# A minibinder at the surface of a Thermocladium rubrerythrin domain

The target was a rubrerythrin diiron-binding domain-containing protein from Thermocladium.

Target sequence: MDLEELRRKAERALQAEARALSSLLEISRNAGEETAELLSTVIFETALHMEIMRGIMTAVDLTRRAGESGFRGSAGLSDVRRELGKQDEIEREAYELYLDLAKTEENSFVRELFNAIARDEEVHHALLKYVESRALSGPPHG

Starting binder sequence: GRRERARRELREKNLFYSALLAHFVSGALLLVFEFAQAGDDDDSEEEKRRRFFKYLRIAVRTTKKLIKIIIKDVADFIRRNA

Modelled complex:
């Protein structure tokens, strides 16, 4: 199956589920409490279906990008070192961004999430340094 | 050759399913919290907890269905290319 066709199918399904969700929410708001409670399961499953469709679209996009990049084609360690340095700078910038976002976030759950992601960026920095040290201790570039 | 092509295709399939699962599990968890909190501000902690586990069970059931489908597809691929 063509990945682009799959993406279009998922997008069409997402739009249909979004319309269904909007209709169900309107019905639920105008219904009595017992009816709204029964509808809540359908509403939640509709929202889950939307997440599946969004996930398919994301998976198509990432799979396509990975195929386009040509994961392995360079034999040059100096090129890898340069790209690792660029990526490490990106991780530092992301770290600072998430810390700044957390400073002014009033929602405690969202604030904690921003801080947790910032910690992941610190881990990414450590991993990139480890990868760099392993790559540089190998034989010279051919 | 054919083994190298099969390995590349398996790697691509694993990437696709990993991305799908990561997205879905994250989104589903956020939806569980959102739906558990969607009631009246005066709702008791007991009522909020009841809603949380109600929606969590549904999310877990859907996750299990998705994982079963993925495992079957990957297993079928491996068998065809053995």
């Amino acid at each position: 199956m063509d990945l682009e066709e799959l993406r279009r199918k998922a997008e069409r399904a997402l739009q249909a589920e979004a319309r269904a969700l909007s209709s169900l929410l309107e019905i639920s708001r105008n219904a009595g409490e017992e009816t709204a409670e029964l509808l809540s399961t359908v509403i939640f499953e509709t929202a889950l279906h939307m997440e599946i469709m969004r996930g398919i679209m994301t998976a198509v996009d990432l799979t396509r990008r990975a195929g386009e990049s040509g994961f392995r084609g360079s034999a040059g360690l100096s090129d890898v070192r340069r790209e690792l340095g660029k990526q490490d700078e990106i991780e530092r910038e992301a770290y600072e961004l998430y810390l700044d976002l957390a400073k002014t976030e009033e929602n405690s759950f969202v604030r904690e999430l921003f801080n947790a992601i910032a910690r992941d960026e610190e881990v990414h920095h450590a991993l990139l340094k480890y990868v760099e040290s392993r790559a540089l201790s190998g034989p010279p570039h051919g | 050759g054919r083994r190298e092509r099969a390995r590349r295709e398996l790697r691509e399939k694993n990437l696709f399913y990993s991305a799908l699962l990561a997205h879905f599990v994250s989104g589903a968890l956020l939806l569980v919290f959102e739906f558990a909190q969607a009631g009246d501000d005066d709702d008791s902690e007991e009522e909020k907890r009841r809603r949380f586990f109600k929606y969590l069970r549904i999310a877990v059931r859907t996750t299990k269905k998705l994982i079963k489908i993925i495992i079957k597809d990957v297993a079928d691929f491996i068998r065809r290319n053995a």

All structures and binding effects described here are computed estimates that only experiments could confirm.

## The nonpolar face of the target

The first design took the starting binder as its parent and introduced L20->W + F35->M. The binder's L20 had rested on the target's G55 and I56, and F35 on the target's I43, F44 and A47. The pair appeared to leave predicted affinity lower, and the parent was kept. The variant could not be placed reliably on the target. Tryptophan may have been too bulky, or methionine a poor stand-in for a flat ring.

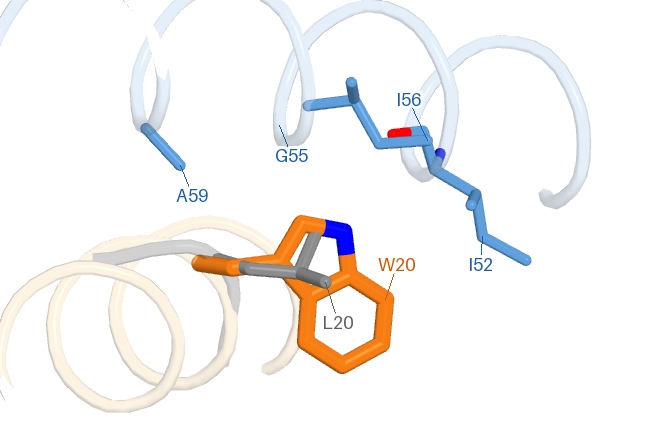
L20->W overlaid on the parent's pose near target I52, G55, I56 and A59, with the old side chain gray, the new one orange and target residues blue. These views use one predicted model apiece and draw its polar contacts as dashes; a bond that most other predictions lack is treated as absent in the text.

Next came F16->L + L31->I + I58->E. In the parent, F16 lay against target L6, A59 and V60, L31 against target A47 and L48, and I58 against target F44 and E45. The computed outcome was a steep decline, and the design was dropped. Its binding position was uncertain. Three nonpolar contacts had changed at once, and a glutamate beside the target's E45 would plausibly be repelled.

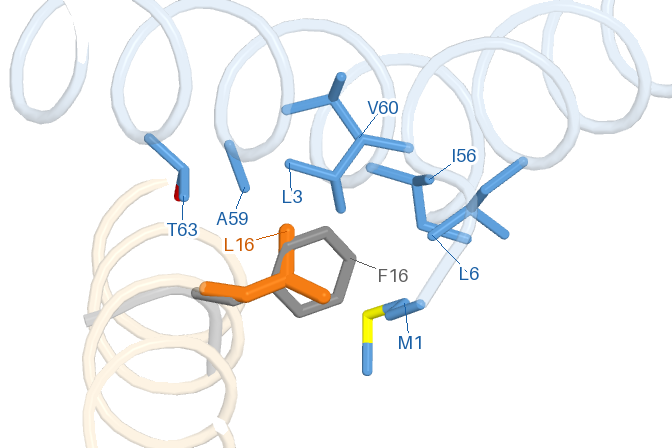
F16->L, with target L6, A59, V60 and their neighbors.

In E12->K + L31->Y + T62->F, the binder's E12 had only grazed target T63, L31 had covered target A47 and L48, and T62 had met target L48. Engagement was predicted to be impaired, so the parent stayed. K12 remained marginal, Y31 lay along target F44 and A47 and hydrogen-bonded to E51, and F62 reached target H49 and I52. Both rings had left the target's L48, a loss that the new contacts perhaps failed to repay.

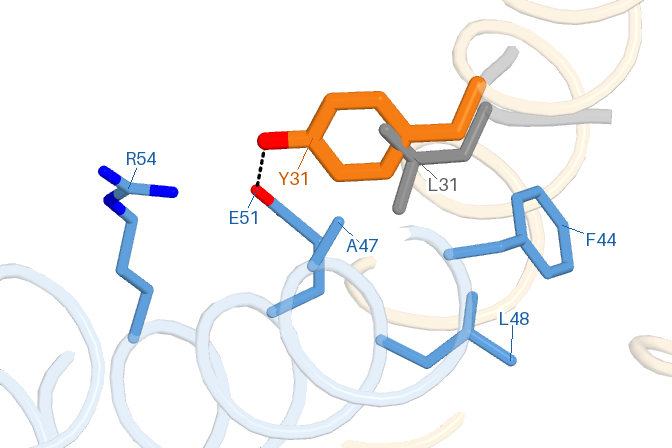
L31->Y, with target F44, A47, L48, E51 and R54.

K54->T + I58->W altered the binder's second helix. K54 had formed a salt bridge with target E37 and a hydrogen bond with target S40, while I58 touched target F44 and E45. This was likely a setback and was not retained. No dependable complex emerged. Threonine lacks lysine's reach and charge, and tryptophan may have crowded the target's F44.

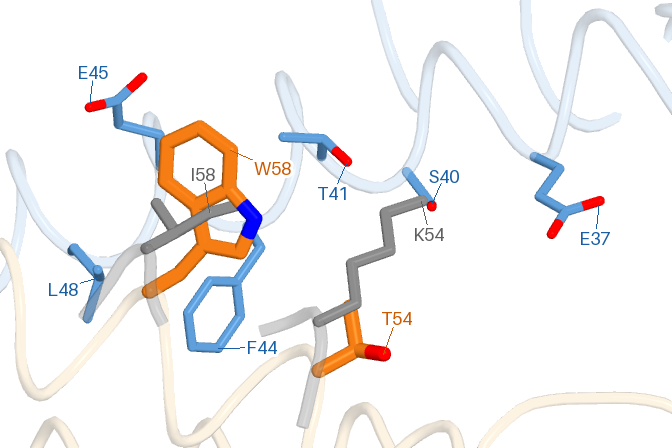
I58->W + K54->T, with target E37, S40, F44, E45 and their neighbors.

F16->Y + F24->Q + L31->A replaced the side chains that met target L6, A59 and V60 (F16), target L48, E51 and I52 (F24), and target A47 and L48 (L31). The set was expected to lower affinity sharply and was discarded. The binder's placement became doubtful, probably because two positions grew more polar and the third lost most of its side chain.

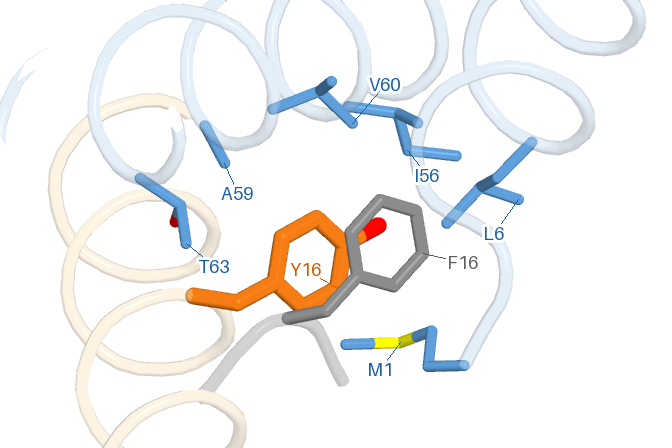
F16->Y, with target L6, A59, V60 and their neighbors.

## The central patch and its flanks

L20->F + G27->H changed the leucine over target G55 and I56 and a glycine that scarcely reached target E51. In the model, the pair boosted affinity greatly, and this design became the parent. F20 kept the leucine's partners and added target I52 and F109, H27 settled against target E51, and the binder's L66 now met target I52. Since the target's G55 has no side chain, it plausibly left room for a ring, while histidine filled space at position 27. The gain could not be assigned to either substitution alone.

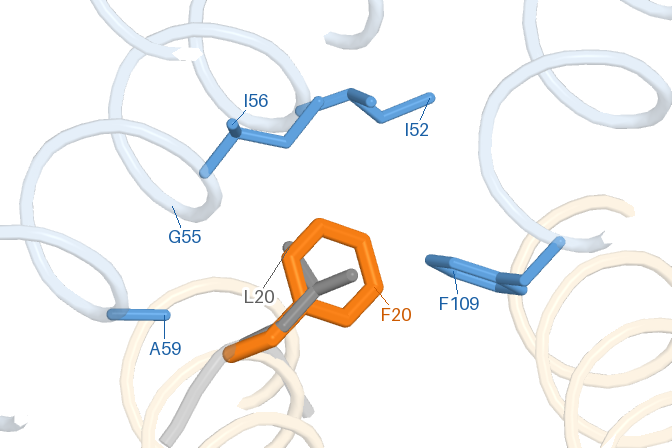
L20->F, with the old binder overlaid on the new pose near target I52, G55, I56, A59 and F109.

The following design carried A19->G + A28->V + T62->P. The binder's A19 had sat on target A59, A28 had brushed target L48, and T62 had leaned on that same leucine. Predicted affinity came out much lower, and the parent stood. V28 touched target L48, and the binder's H23 and L31 picked up target T58 and F44, respectively. However, G19 and P62 made only faint contact, and the binder's R61 lost its salt bridge to target E45. Glycine and proline both tend to destabilize helices, a likely cause.

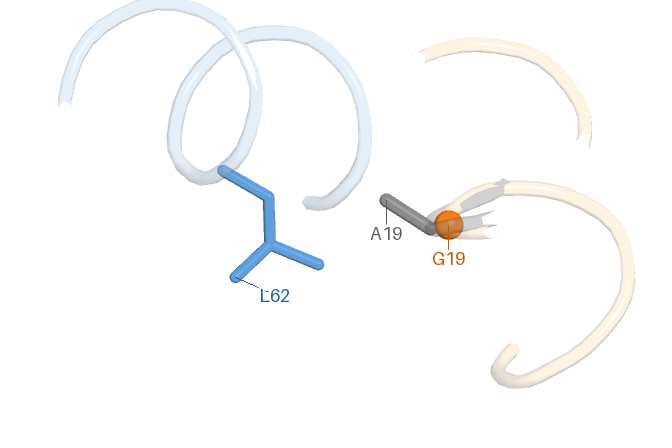
A19->G, with the old binder overlaid on the new pose near target L62.

F24->M + F35->H exchanged two rings, F24 on target L48, E51 and I52 and F35 on target I43, F44 and A47. The modelled result was a decline in binding, and neither was kept. M24 retained only target I52, and H35 no longer reached target A47. The binder's H23 gained a hydrogen bond to the backbone of target E51, and L31 reached target F44, but these apparently did not replace the lost nonpolar coverage.

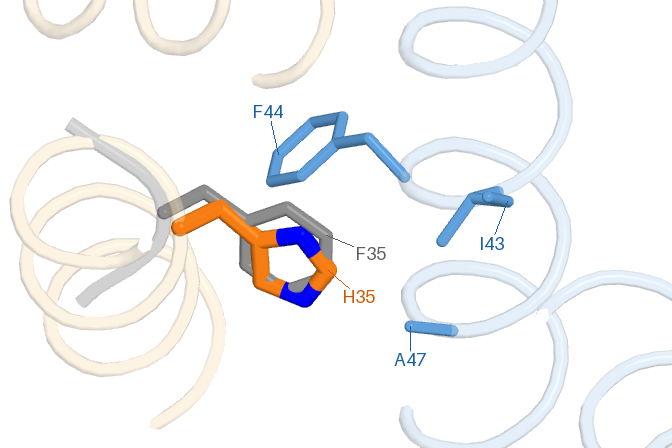
F35->H, with target I43, F44 and A47.

F16->M + R50->E acted on opposite ends of the interface, where F16 covered target L6, A59 and V60 and R50 paired with target E37. The calculation pointed to impaired engagement, leaving the parent in place. M16 held only target A59, and E50 found no lasting partner. A smaller hydrophobic footprint and an acid near the target's E37 could each have contributed.

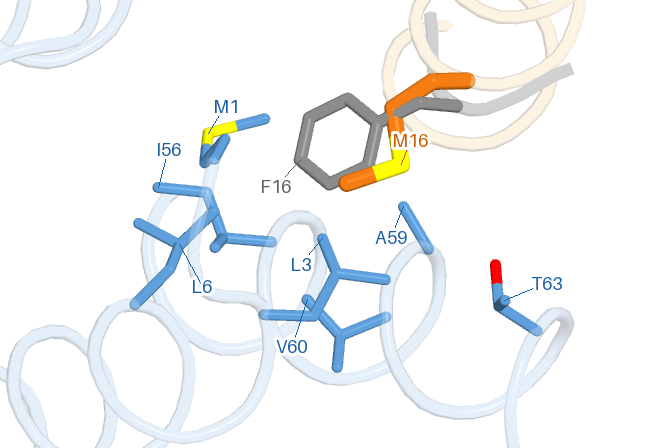
F16->M, with target L6, A59, V60 and their neighbors.

With F35->I + L66->F, the binder exchanged its ring on target I43, F44 and A47 and its leucine on target I52. This was likely a major setback and went no further. The model found no convincing arrangement of the two proteins. Isoleucine may have covered too little of the patch, or F66 may have crowded its neighbors.

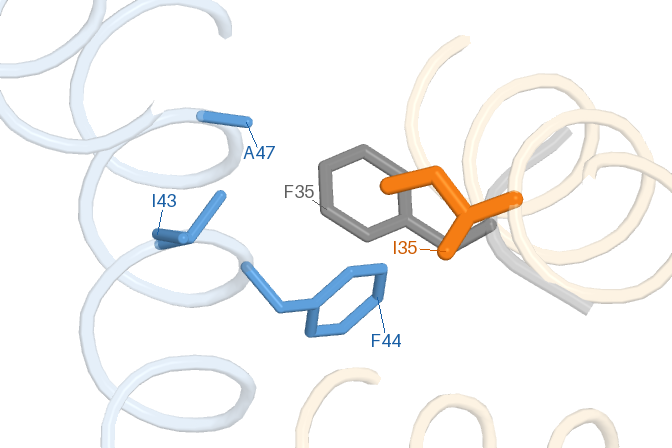
F35->I overlaid on the parent's pose near target I43, F44 and A47.

## The rims of the interface

A19->Y + K72->D replaced a small contact with target A59 and a salt bridge to target E112. The pair was expected to leave affinity roughly intact, and the parent was retained. Y19 spread over target A59, L62 and T63, the binder's L31 gained target E51, and D72 had no regular partner. Added surface may have offset the lost charge pair, or neither mattered much.

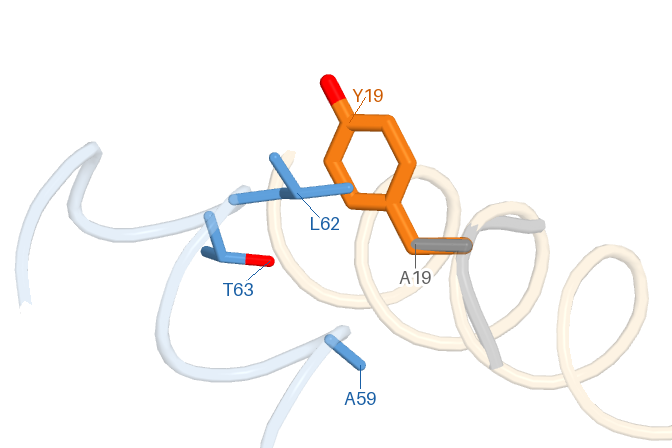
A19->Y, with target A59, L62 and T63.

F35->L + T62->P revisited the ring on target I43, F44 and A47 and the threonine on target L48. According to the model, affinity probably fell a long way, and the design was set aside. Its pose could not be trusted. Proline again interrupted the second helix, although the loss of the ring could also have been responsible.

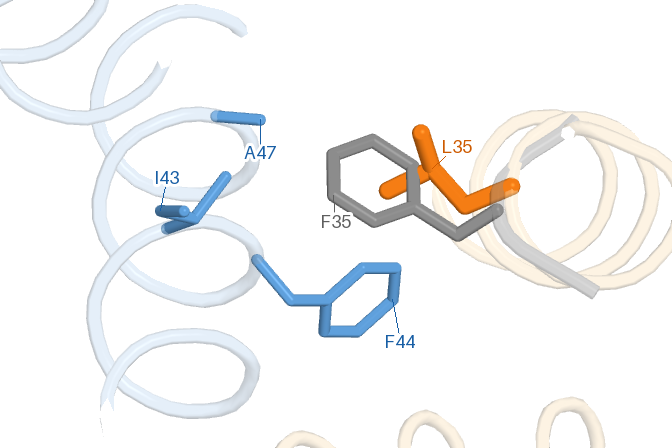
F35->L overlaid on the parent's pose near target I43, F44 and A47.

L15->M + K54->R were chemically conservative. L15 had touched target T63, and K54 had bonded to target E37 and S40. They seemed to leave predicted affinity lower and were not adopted. M15 barely reached target T63. R54 hydrogen-bonded to target S40, T41 and the backbone of E37, but neither it nor the binder's R50 formed a salt bridge with that glutamate. Preserving a charge evidently did not guarantee preserving its pairing.

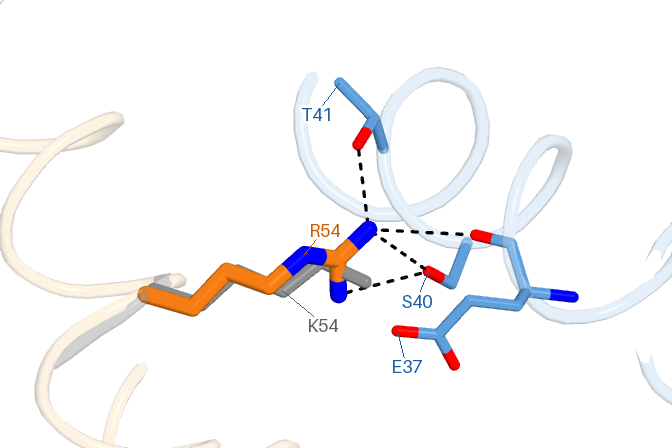
K54->R, with the old binder overlaid on the new pose near target E37, S40 and T41.

In F35->L + R50->H, the affected contacts were those of F35 with target I43, F44 and A47 and the salt bridge from R50 to target E37. Computed binding declined steeply, so the parent continued. L35 touched only target F44, and H50 had no consistent contact. Leucine apparently could not span the patch, and histidine, shorter and mostly neutral, was a poor substitute for arginine.

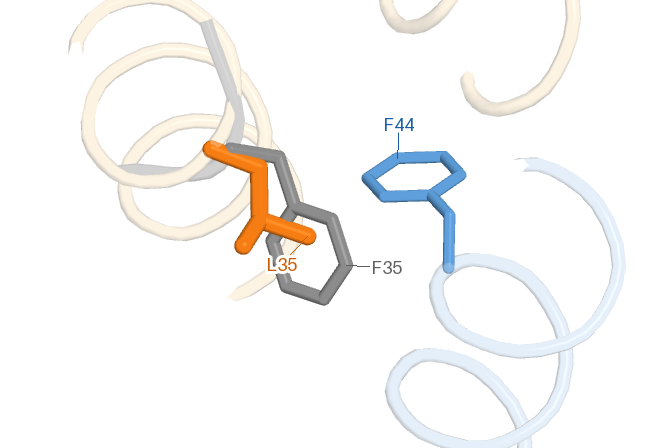
F35->L, with the old binder overlaid on the new pose near target F44.

F20->L + T62->V restored the original leucine where F20 met target I52, G55, I56 and F109, and altered the threonine on target L48. Engagement was predicted to be about preserved, and the parent was unchanged. L20 and the binder's L66 both lost target I52, while V62, similar in shape to threonine, stayed on target L48. This hinted that H27 accounted for much of the earlier gain, unless valine compensated for the missing ring.

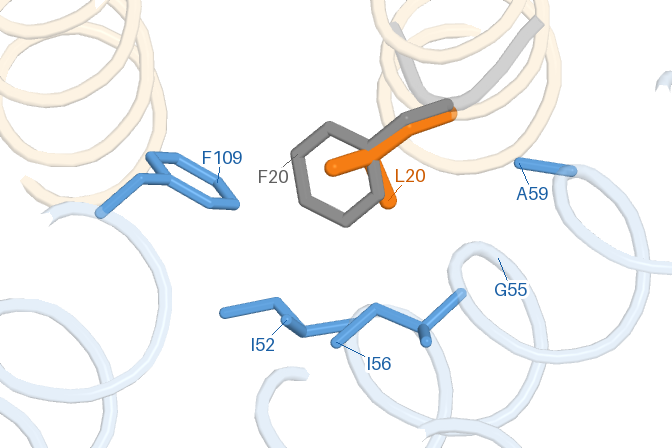
F20->L, with target I52, G55, I56, A59 and F109.

## Around the target's F109 and L48

N14->L + D73->T involved an asparagine with no persistent target contact and an aspartate that hydrogen-bonded to target S108 and touched target F109. This was likely an improvement, and it became the parent. L14 also stayed clear of the target, and T73 kept target F109 but lost the hydrogen bond. Elsewhere, the binder's F16 reached target F109, F20 reached target L113, and H23 hydrogen-bonded to target T58. The substituted residues' own contacts did not explain the gain, though leucine may have steadied the first helix.

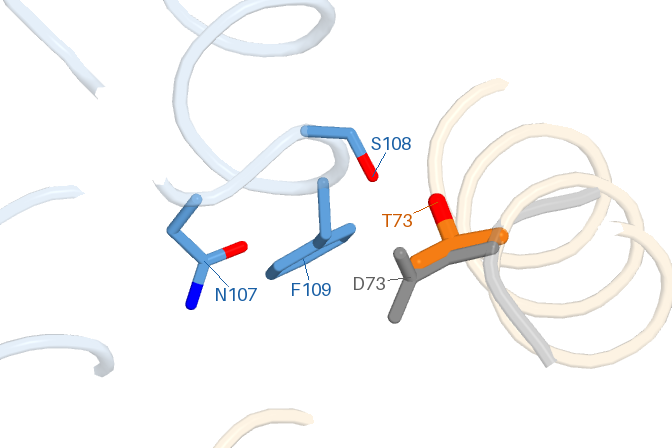
D73->T, with target N107, S108 and F109.

A28->L + R61->Q changed an alanine just within reach of target L48 and an arginine paired with target E45. The combination was expected to reduce affinity severely and was rejected. No credible binding mode was obtained. Leucine may not have fitted the space, and glutamine could not maintain a salt bridge.

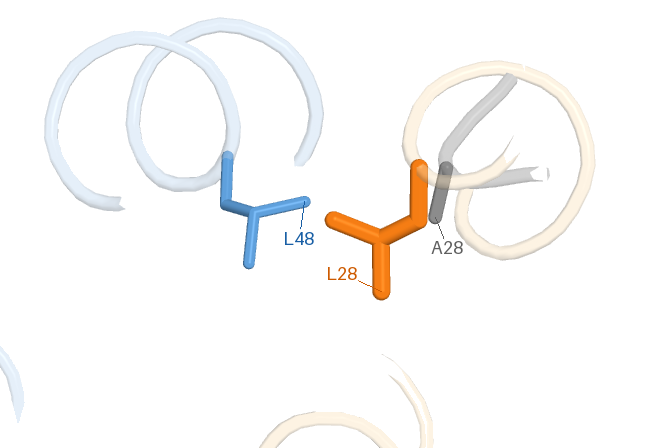
A28->L overlaid on the parent's pose near target L48.

The next design combined E12->M + I69->L + T73->D. E12 had skimmed target T63, I69 had lain on target F109, E112 and L113, and T73 had touched target F109. By the model's estimate, affinity probably rose, and all three were carried forward. M12 now rested on target T63, while L69 and D73 kept their predecessors' partners. The binder's F16 lost target F109, and F20 lost target F109 and L113. Methionine's added contact or leucine's helix preference may have helped. Position 73 had now changed in both directions within favored designs, suggesting that it was not decisive.

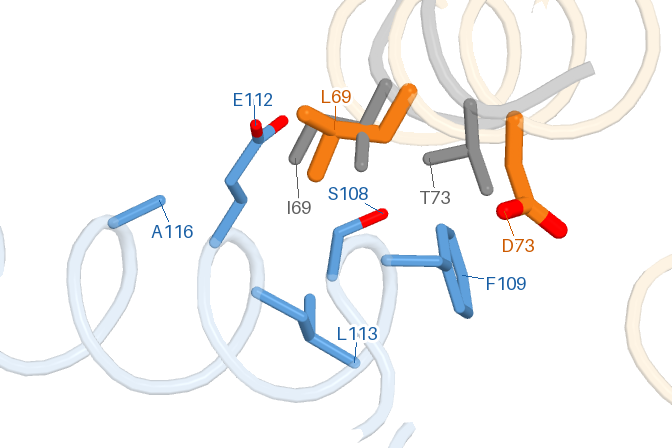
I69->L + T73->D, with target S108, F109, E112, L113 and A116.

F20->W + Y55->L altered the binder's F20, on target I52, G55 and I56, and its Y55, on target S40 and F44. Predicted affinity ended up far lower, and the parent was kept. W20 added target F109 and L113 and a hydrogen bond to the backbone of target I52, but L55 held only target F44. The binder also lost the contacts from A19 to target L62, R50 to target E37 and K54 to target S40. Either the larger ring displaced the binder or the tyrosine had supported that polar edge.

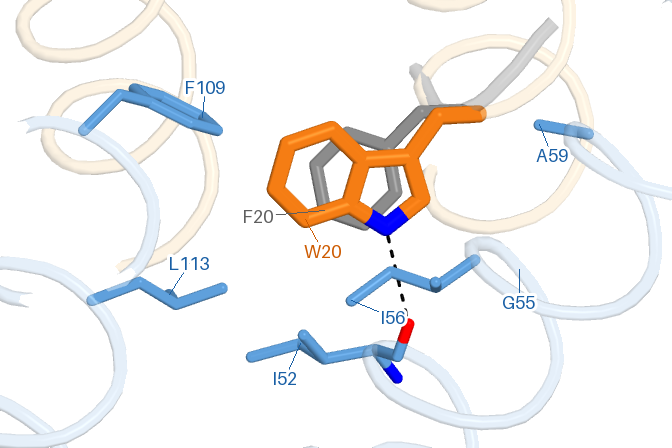
F20->W, with target I52, G55, I56, A59, F109 and L113.

## The interface as a whole

The best design carried E12->M + N14->L + L20->F + G27->H + I69->L, with position 73 back at aspartate. It was predicted to bind far better than the starting binder, through a confidently modelled interface.

Final binder sequence: GRRERARRELRMKLLFYSAFLAHFVSHALLLVFEFAQAGDDDDSEEEKRRRFFKYLRIAVRTTKKLIKLIIKDVADFIRRNA

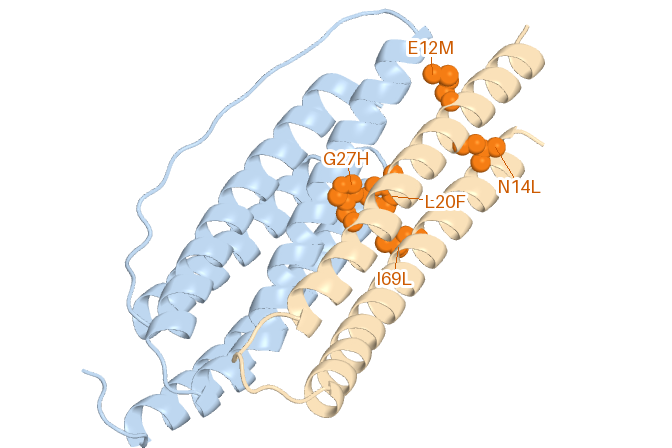
The final complex, with the target pale blue, the binder pale orange and side chains that differ from the start as orange spheres.

Because substitutions always came in groups, preferences at single positions remain inferences. The predictions favored a row of phenylalanines on the binder's first helix: F16 on target L6, A59 and V60, F24 on target L48, E51 and I52, and F35 on target I43, F44 and A47. Every design replacing one of these fared worse. Position 20, over target G55 and I56, accepted phenylalanine or leucine, with H23 and H27 meeting target E51 nearby. The binder's L31, Y55 and I58 supplied further cover from target F44 to L48, and position 62 suited a compact threonine or valine.

At the edges, the predictions favored positive charges facing the target's glutamates, with R50 and K54 at E37 and R61 at E45. The best design also placed the nonpolar M12 on target T63 and L69 on target F109, E112 and L113. They disfavored designs with helix-breaking proline or added glycine, acids near target E37 or E45, tryptophan at binder positions 20 or 58, or larger side chains at position 28, even where a new residue made extra contacts.